Client: The target is the RNA-binding protein KhpA from Eisenbacteria bacterium: MAHDAAIVSPAAHRASAPPLQEPDASDQLLRDLVAHLARGIVDHPEDVSVDILRAGEDAEFELRVHPDDLGHVIGKQGRTARSLRLTLGAAAARLDRDAGLEIAD

The starting design is an 81-residue minibinder: SEALKEAIFLLIEILEKRMGLTKEEAADFAGVDPDDEDFDLAFGKKVKEIVKSGKSLSEILEKFFGKKPPKKAIYAVFFIL

Predicted starting complex, target first:
């Protein structure tokens, strides 16, 4: 009978179970990274916000900017948006996760 | 890598926007002709050398260009270097 009867509800992999409900420090770091990059690009940095749509190992962020700045964050032929996504993805990879970016329009 | 190239592209855009950096000034920093097709690569190499040396990229940019750089945006790029 070699069980460990402390078969407690091991509730407790909270970090793994509902990542969608509770962002961690890595999620907040990635959110802040996007926000700082976007604020460097736009004319109205006070109107930049980044929300965490999904936290965890397959994260998703949403960038909002002033309507007059949408063209700045998209860039010619979408180059700037692609660069934002790839930079975010590289940062997420250093934290052993994936991250996507939605740009609200 | 592709991600580094794109992060350097963003850095250059940010420096142009926030510091008024001209392409000629950026080329002088990188030690290349502004029309060099490898401009971004050369700029990225210079940035990476500074980061690897343990020196402050923001202080070096300020010293070279005489203008205060956007430190938070620079550190965001730094994170993936």
């Amino acid at each position: 009978m070699a069980h460990d009867a402390a078969i407690v509800s091991p509730a407790a992999h909270r970090a793994s179970a509902p990542p969608l409900q509770e962002p961690d420090a890595s999620d907040q770091l990635l959110r802040d990274l996007v926000a700082h990059l976007a604020r460097g690009i736009v004319d109205h940095p006070e109107d930049v916000s980044v929300d965490i749509l999904r936290a965890g190992e397959d994260a998703e962020f949403e960038l909002r900017v002033h309507p007059d700045d949408l063209g700045h964050v998209i860039g010619k032929q979408g180059r700037t948006a692609r660069s934002l996504r790839l930079t975010l993805g590289a940062a997420a990879a250093r934290l052993d996760r994936d991250a996507g970016l939605e740009i609200a329009d | 890598s592709e991600a580094l190239k794109e992060a350097i592209f963003l850095l250059i855009e940010i420096l142009e926007k926030r510091m008024g950096l001209t392409k000629e000034e950026a080329a002088d920093f990188a030690g290349v002709d502004p029309d060099d097709e490898d401009f971004d690569l050369a700029f990225g190499k210079k940035v990476k050398e500074i980061v690897k040396s343990g020196k402050s990229l923001s202080e070096i940019l300020e010293k070279f260009f005489g203008k205060k750089p956007p430190k938070k945006a620079i550190y965001a790029v730094f994170f993936i270097l």

How does it sit on the target?

Consultant: The structures, and every verdict on whether binding rises, falls or holds, are computed rather than measured. Along binder helix 1, E6 forms a salt bridge with target R79, F9 and L10 rest against target S83, I14 meets target L37 and G40, and K17 pairs with target D43. On binder helix 5, K72 lies against target H36, A76 covers target L33 and L37, and F79 nestles among target L29, L33, A91, R94 and L95. This design is our initial reference, the best so far, against which a mutant is compared.

Client: What does the binder replacement E13L do?

Consultant: It is predicted to be tolerated, and the reference stays. This helix 1 position trades a hydrogen bond to target T80 for hydrophobic contact with target I41, apparently an even exchange.

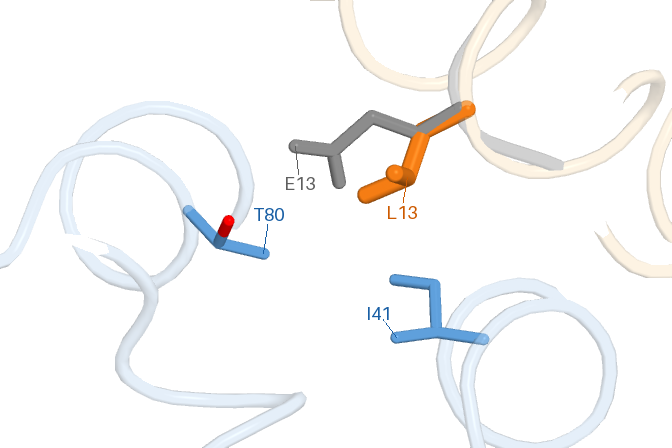
E13L beside target I41 and T80, with the old side chain gray, the new one orange and target residues blue. Here and below, any dashes link polar atoms that lie close in one sampled model; the text goes by what most predictions agree on, which may be fewer bonds.

Client: And V51K, in helix 3?

Consultant: It is predicted to be severely damaging. No reliable bound arrangement emerges, and since V51 has no lasting contact with the target, the contacts don't explain why.

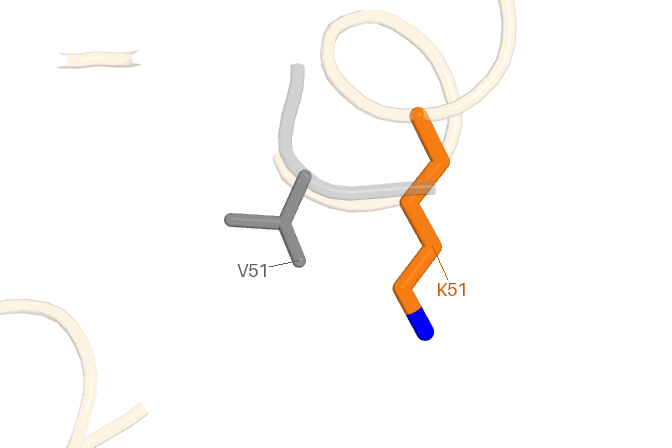
V51K overlaid on the reference pose, with no target residue near enough to draw.

Client: What about F9M, A76L and F79P together?

Consultant: The modelled interaction gets far weaker, with no dependable placement of the binder. All three original residues touch the target. Proline could distort helix 5 while removing the ring held between the target's leucines, but the blame can't be assigned to one replacement.

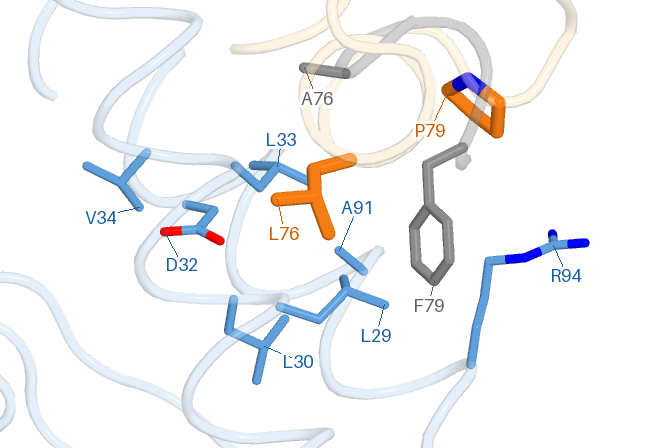
F79P and A76L overlaid on the reference pose, with target L29, L30, D32, L33, V34, A91 and R94.

Client: How do E13L, I60V and F64H fare in combination?

Consultant: They are predicted to be advantageous, and this mutant becomes the reference. L13 again meets target I41, while positions 60 and 64 in helix 4 make no stable target contact before or after. E13L alone was neutral, so the helix 4 replacements may contribute indirectly.

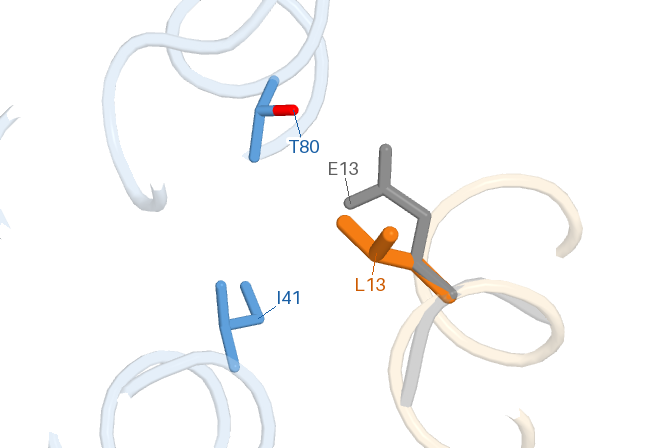
E13L with target I41 and T80.

Client: What happens with E2D, F9M and L81D?

Consultant: They are predicted to destabilize the complex and are dropped. The shorter D2 loses a salt bridge to target R82 and contact with target L86. M9 keeps target R79 but leaves S83, and position 81 loses its backbone hydrogen bond to target R94. Any of these losses might matter.

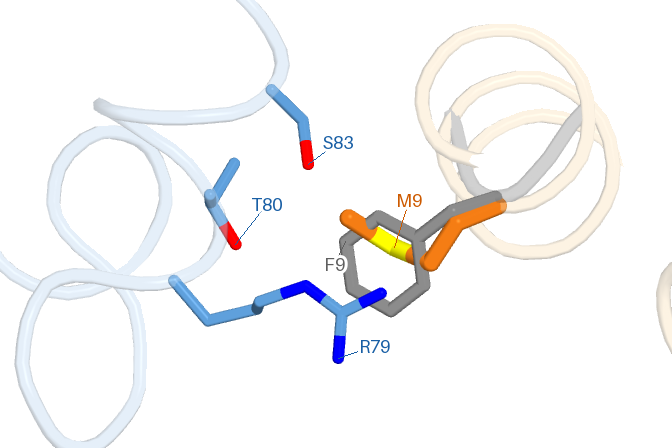
F9M with target R79, T80 and S83.

Client: And A73H, in helix 5?

Consultant: It is predicted to be tolerated, leaving the reference unchanged. Alanine only grazes target H36, L37 and G40. Histidine leans on target R39 and G40, but binder L13 loses target I41, perhaps cancelling the gain.

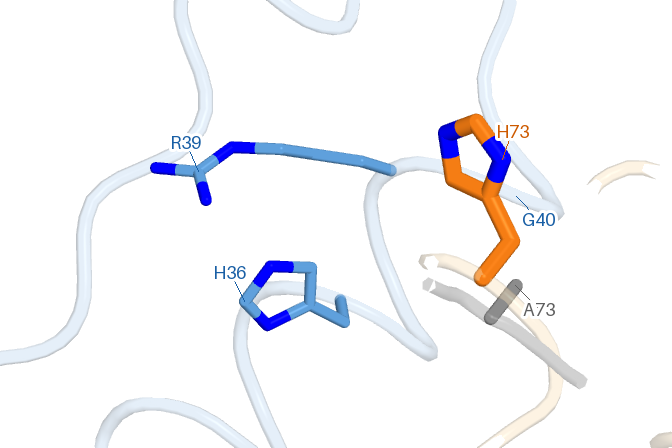
A73H with target H36, R39 and G40.

Client: What does L10A do?

Consultant: It is predicted to destabilize the complex greatly, and the binder finds no convincing position. Leucine fits against target S83, L84 and T87, and a methyl group probably leaves a hollow beneath helix 1.

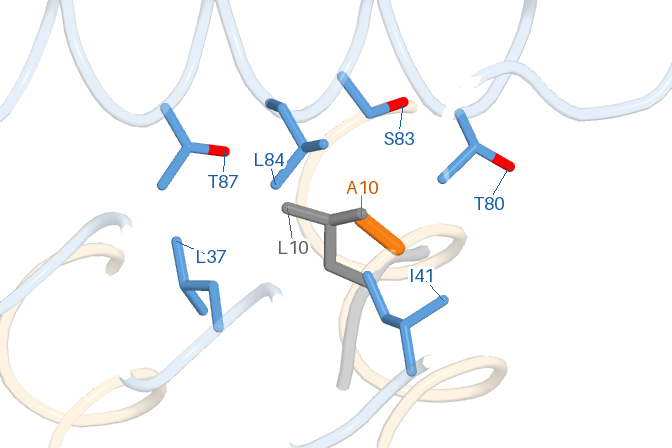
L10A overlaid on the reference pose, with target L37, I41, T80, S83, L84 and T87.

Client: How about R18K?

Consultant: The modelled interaction holds steady, so R18 stays. Lysine preserves the contact with target G40 and the hydrogen bond to the target backbone at V42, adding one at R39. Either long, basic side chain seems to suit these backbone carbonyls.

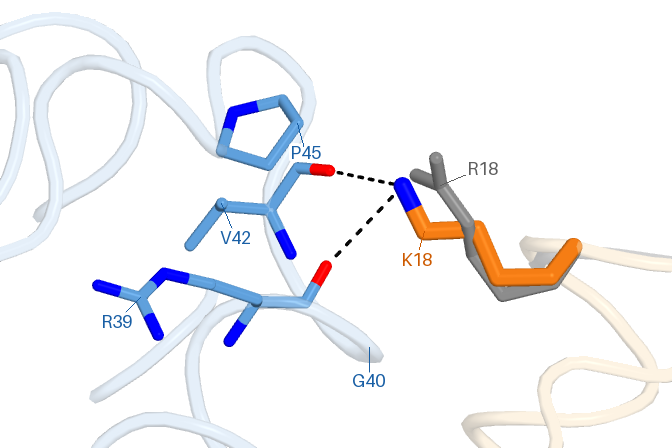
R18K with target R39, G40, V42 and P45.

Client: And the mutant with E2D, F9L and V77H?

Consultant: It is predicted to be highly damaging, with no trustworthy bound structure. In the reference, E2 pairs with target R82, F9 lies on target R79 and S83, and V77 brushes target L37. A bulkier, polar histidine may fit poorly by that leucine, though its effect isn't isolated.

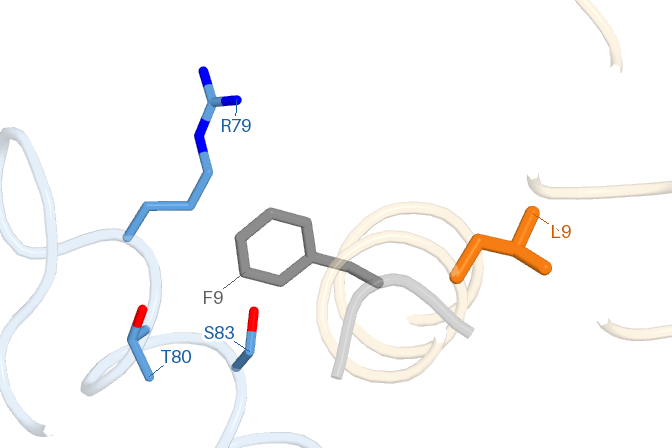
F9L with target R79, T80 and S83.

Client: What comes of reversing a charge with E2R?

Consultant: It is predicted to be tolerated, but isn't kept. Arginine still rests on target L86, while binder positions 2 and 6 both lose their salt bridges to target R82, suggesting those pairings contribute little.

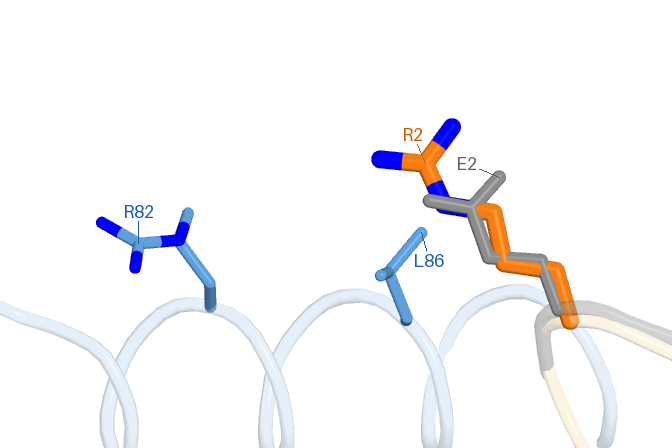
E2R with target R82 and L86.

Client: What about A26L, in helix 2?

Consultant: The modelled interaction gets stronger, making this the reference. Neither side chain has a persistent target contact, but binder Y75 now settles on target L33. The larger leucine may adjust the binder's internal packing and so the presentation of helix 5.

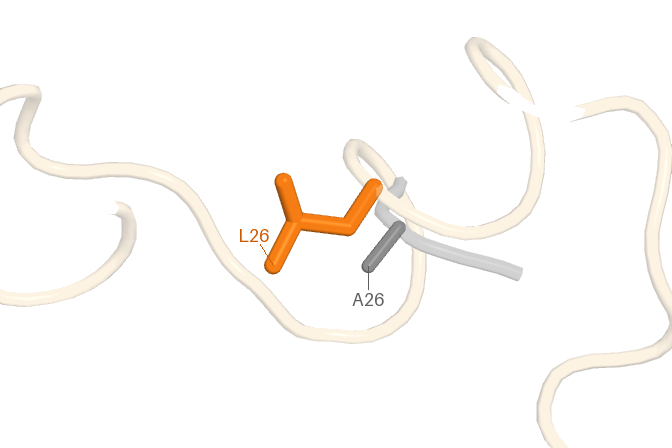
A26L, with no target residue near enough to draw.

Client: And A76Q?

Consultant: It is predicted to be damaging. Glutamine keeps target L33 and L37 and reaches H36, and binder R18 gains a hydrogen bond to the backbone of target G40. However, binder Y75 and F79 both lose target L33, so the longer, polar side chain probably crowds them off this hydrophobic patch.

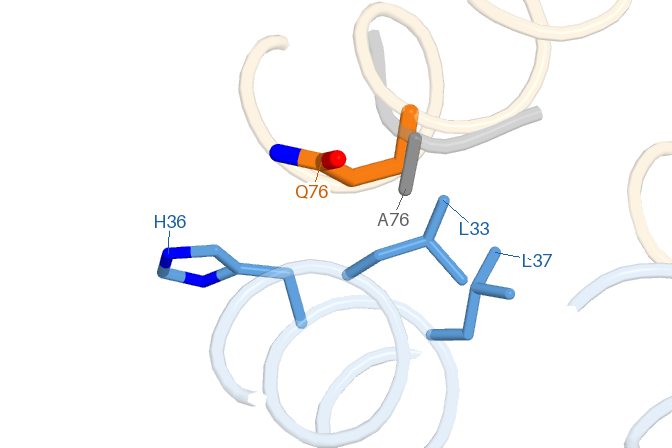
A76Q with target L33, H36 and L37.

Client: How does F79Y fare?

Consultant: The modelled interaction is about the same, and F79 stays. Tyrosine loses target L95 but retains the other contacts, including the backbone hydrogen bond to target R94, while binder I80 gains target T87. The site appears to accept either ring.

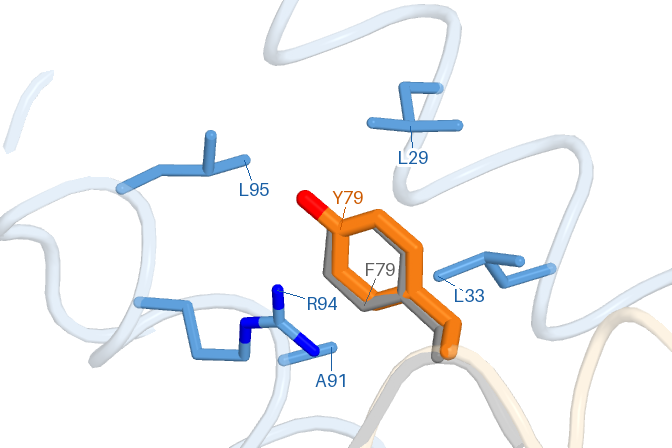
F79Y with target L29, L33, A91, R94 and L95.

Client: And F9Y?

Consultant: It is predicted to be tolerated, without displacing the reference. The ring still lies on target R79 and S83, and its hydroxyl hydrogen-bonds to target T80. That bond may merely replace one with water.

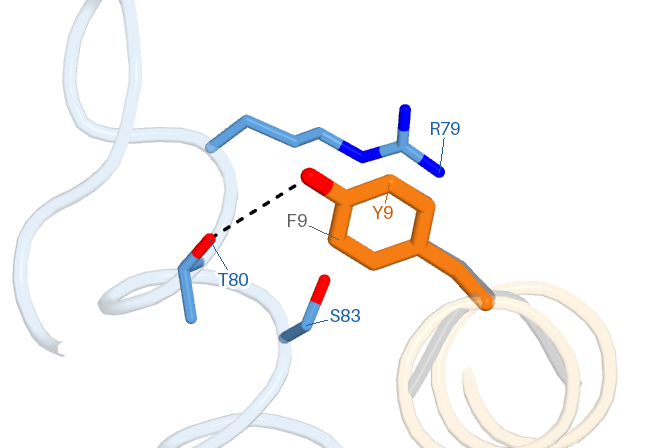
F9Y with target R79, T80 and S83.

Client: What does L13A do?

Consultant: It is predicted to be neutral, and L13 is retained. In this reference leucine only skims target T80, and alanine makes no regular contact, so there seems little to lose.

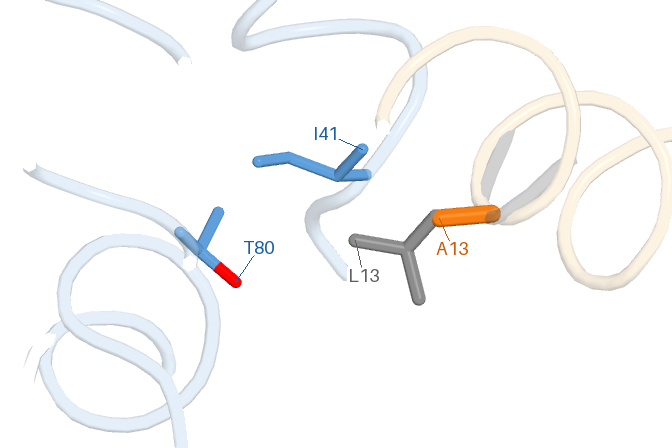
L13A with target I41 and T80.

Client: What about V51K on the present reference?

Consultant: It is predicted to stabilize the complex and is carried forward. K51 has no sustained target contact, but binder I14 gains target L37 and I41, while binder L10 loses target T87. The same replacement was predicted to be severely damaging at the start, so its effect seems to depend on the replacements adopted since.

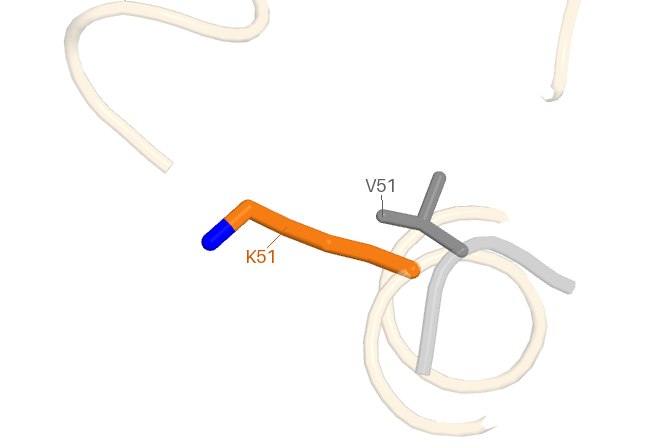
V51K, with no target residue near enough to draw.

Client: And R18E?

Consultant: The modelled interaction hardly changes, and the reference stands. Glutamate still touches target G40 but cannot donate arginine's hydrogen bonds to the backbone of target R39 and V42. Binder K17 picks up the bond to V42, possibly compensating, though it loses its packing against target D43.

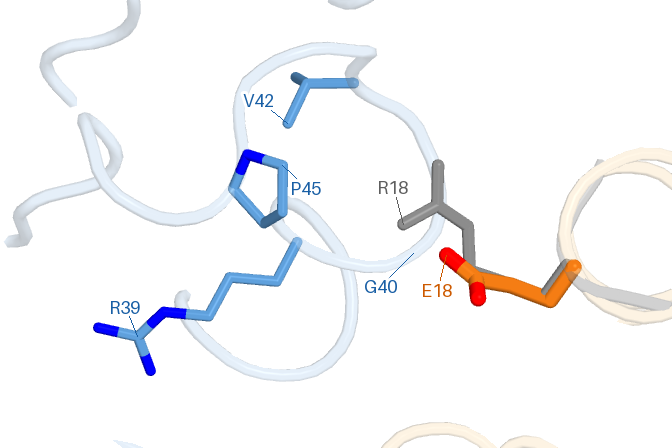
R18E with target R39, G40, V42 and P45.

Client: How about K72I?

Consultant: The modelled interaction gets much weaker. Isoleucine still meets target H36, and binder L10 regains target T87, but binder I14 loses target L37 and I41, and binder Y75 loses target L33. A stiff, branched side chain replacing a flexible one may shift how both helices sit.

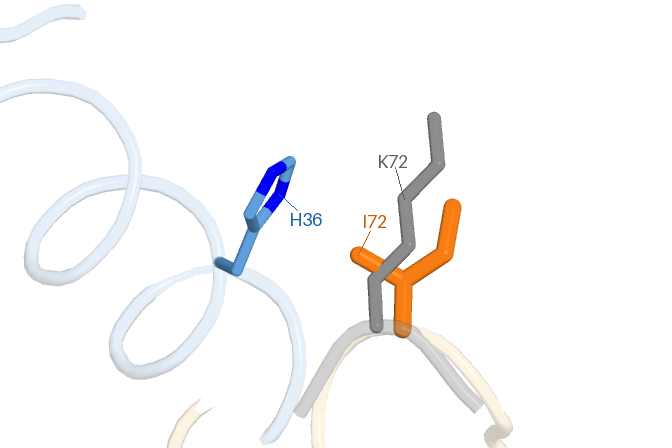
K72I with target H36.

Client: What does A76R do?

Consultant: It is predicted to destabilize the complex sharply. Arginine keeps target L33 but exchanges target L37 for H36. Although binder L10 regains target T87, binder I14 loses target I41, and binder Y75 and F79 lose target L33. As with glutamine, a long polar side chain seems too much for this snug, hydrophobic spot.

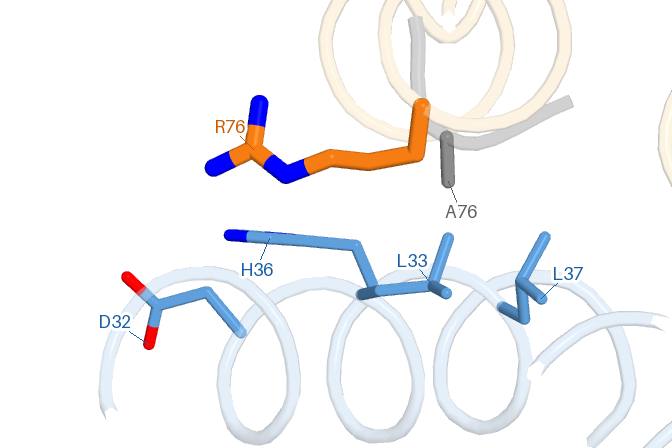
A76R with target D32, L33, H36 and L37.

Client: Which design comes out best overall?

Consultant: The one carrying E13L, A26L, V51K, I60V and F64H, whose modelled interaction is far stronger than the start's, with a confidently predicted interface: SEALKEAIFLLILILEKRMGLTKEELADFAGVDPDDEDFDLAFGKKVKEIKKSGKSLSEVLEKHFGKKPPKKAIYAVFFIL

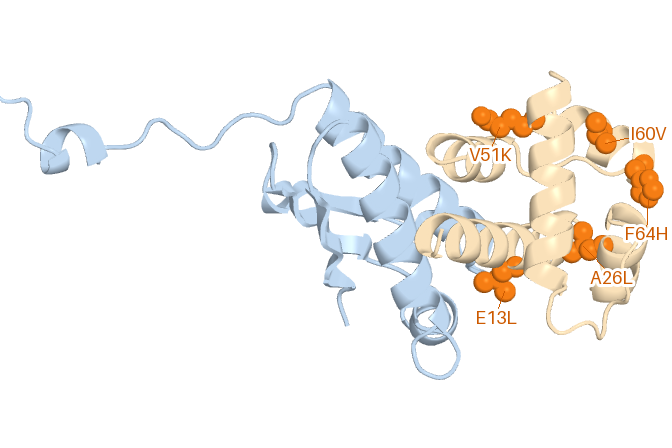
The final complex, with the target pale blue, the binder pale orange and side chains that differ from the start as orange spheres.

Client: So what does this target want from a binder?

Consultant: The predictions favor close hydrophobic packing by helices 1 and 5. That means leucine at 10 against target S83 and L84, I14 on target L37 and I41, Y75 on target L33, a small alanine at 76, and an aromatic ring at 79 between target L29, L33 and A91. Position 9 accepts phenylalanine or tyrosine, and lysine is strongly preferred to isoleucine at 72. The salt bridges from E6 to target R79 and K17 to target D43 persist, though neither binder residue was replaced, while positions 2, 13 and 18 look permissive.

The predictions argue against trimming L10 or putting long polar side chains at 76, and proline at 79 and histidine at 77 are suspect, though seen only in combinations. Every predicted gain involves replacements outside the interface, so the supporting helices deserve attention too, with each replacement judged in its current background.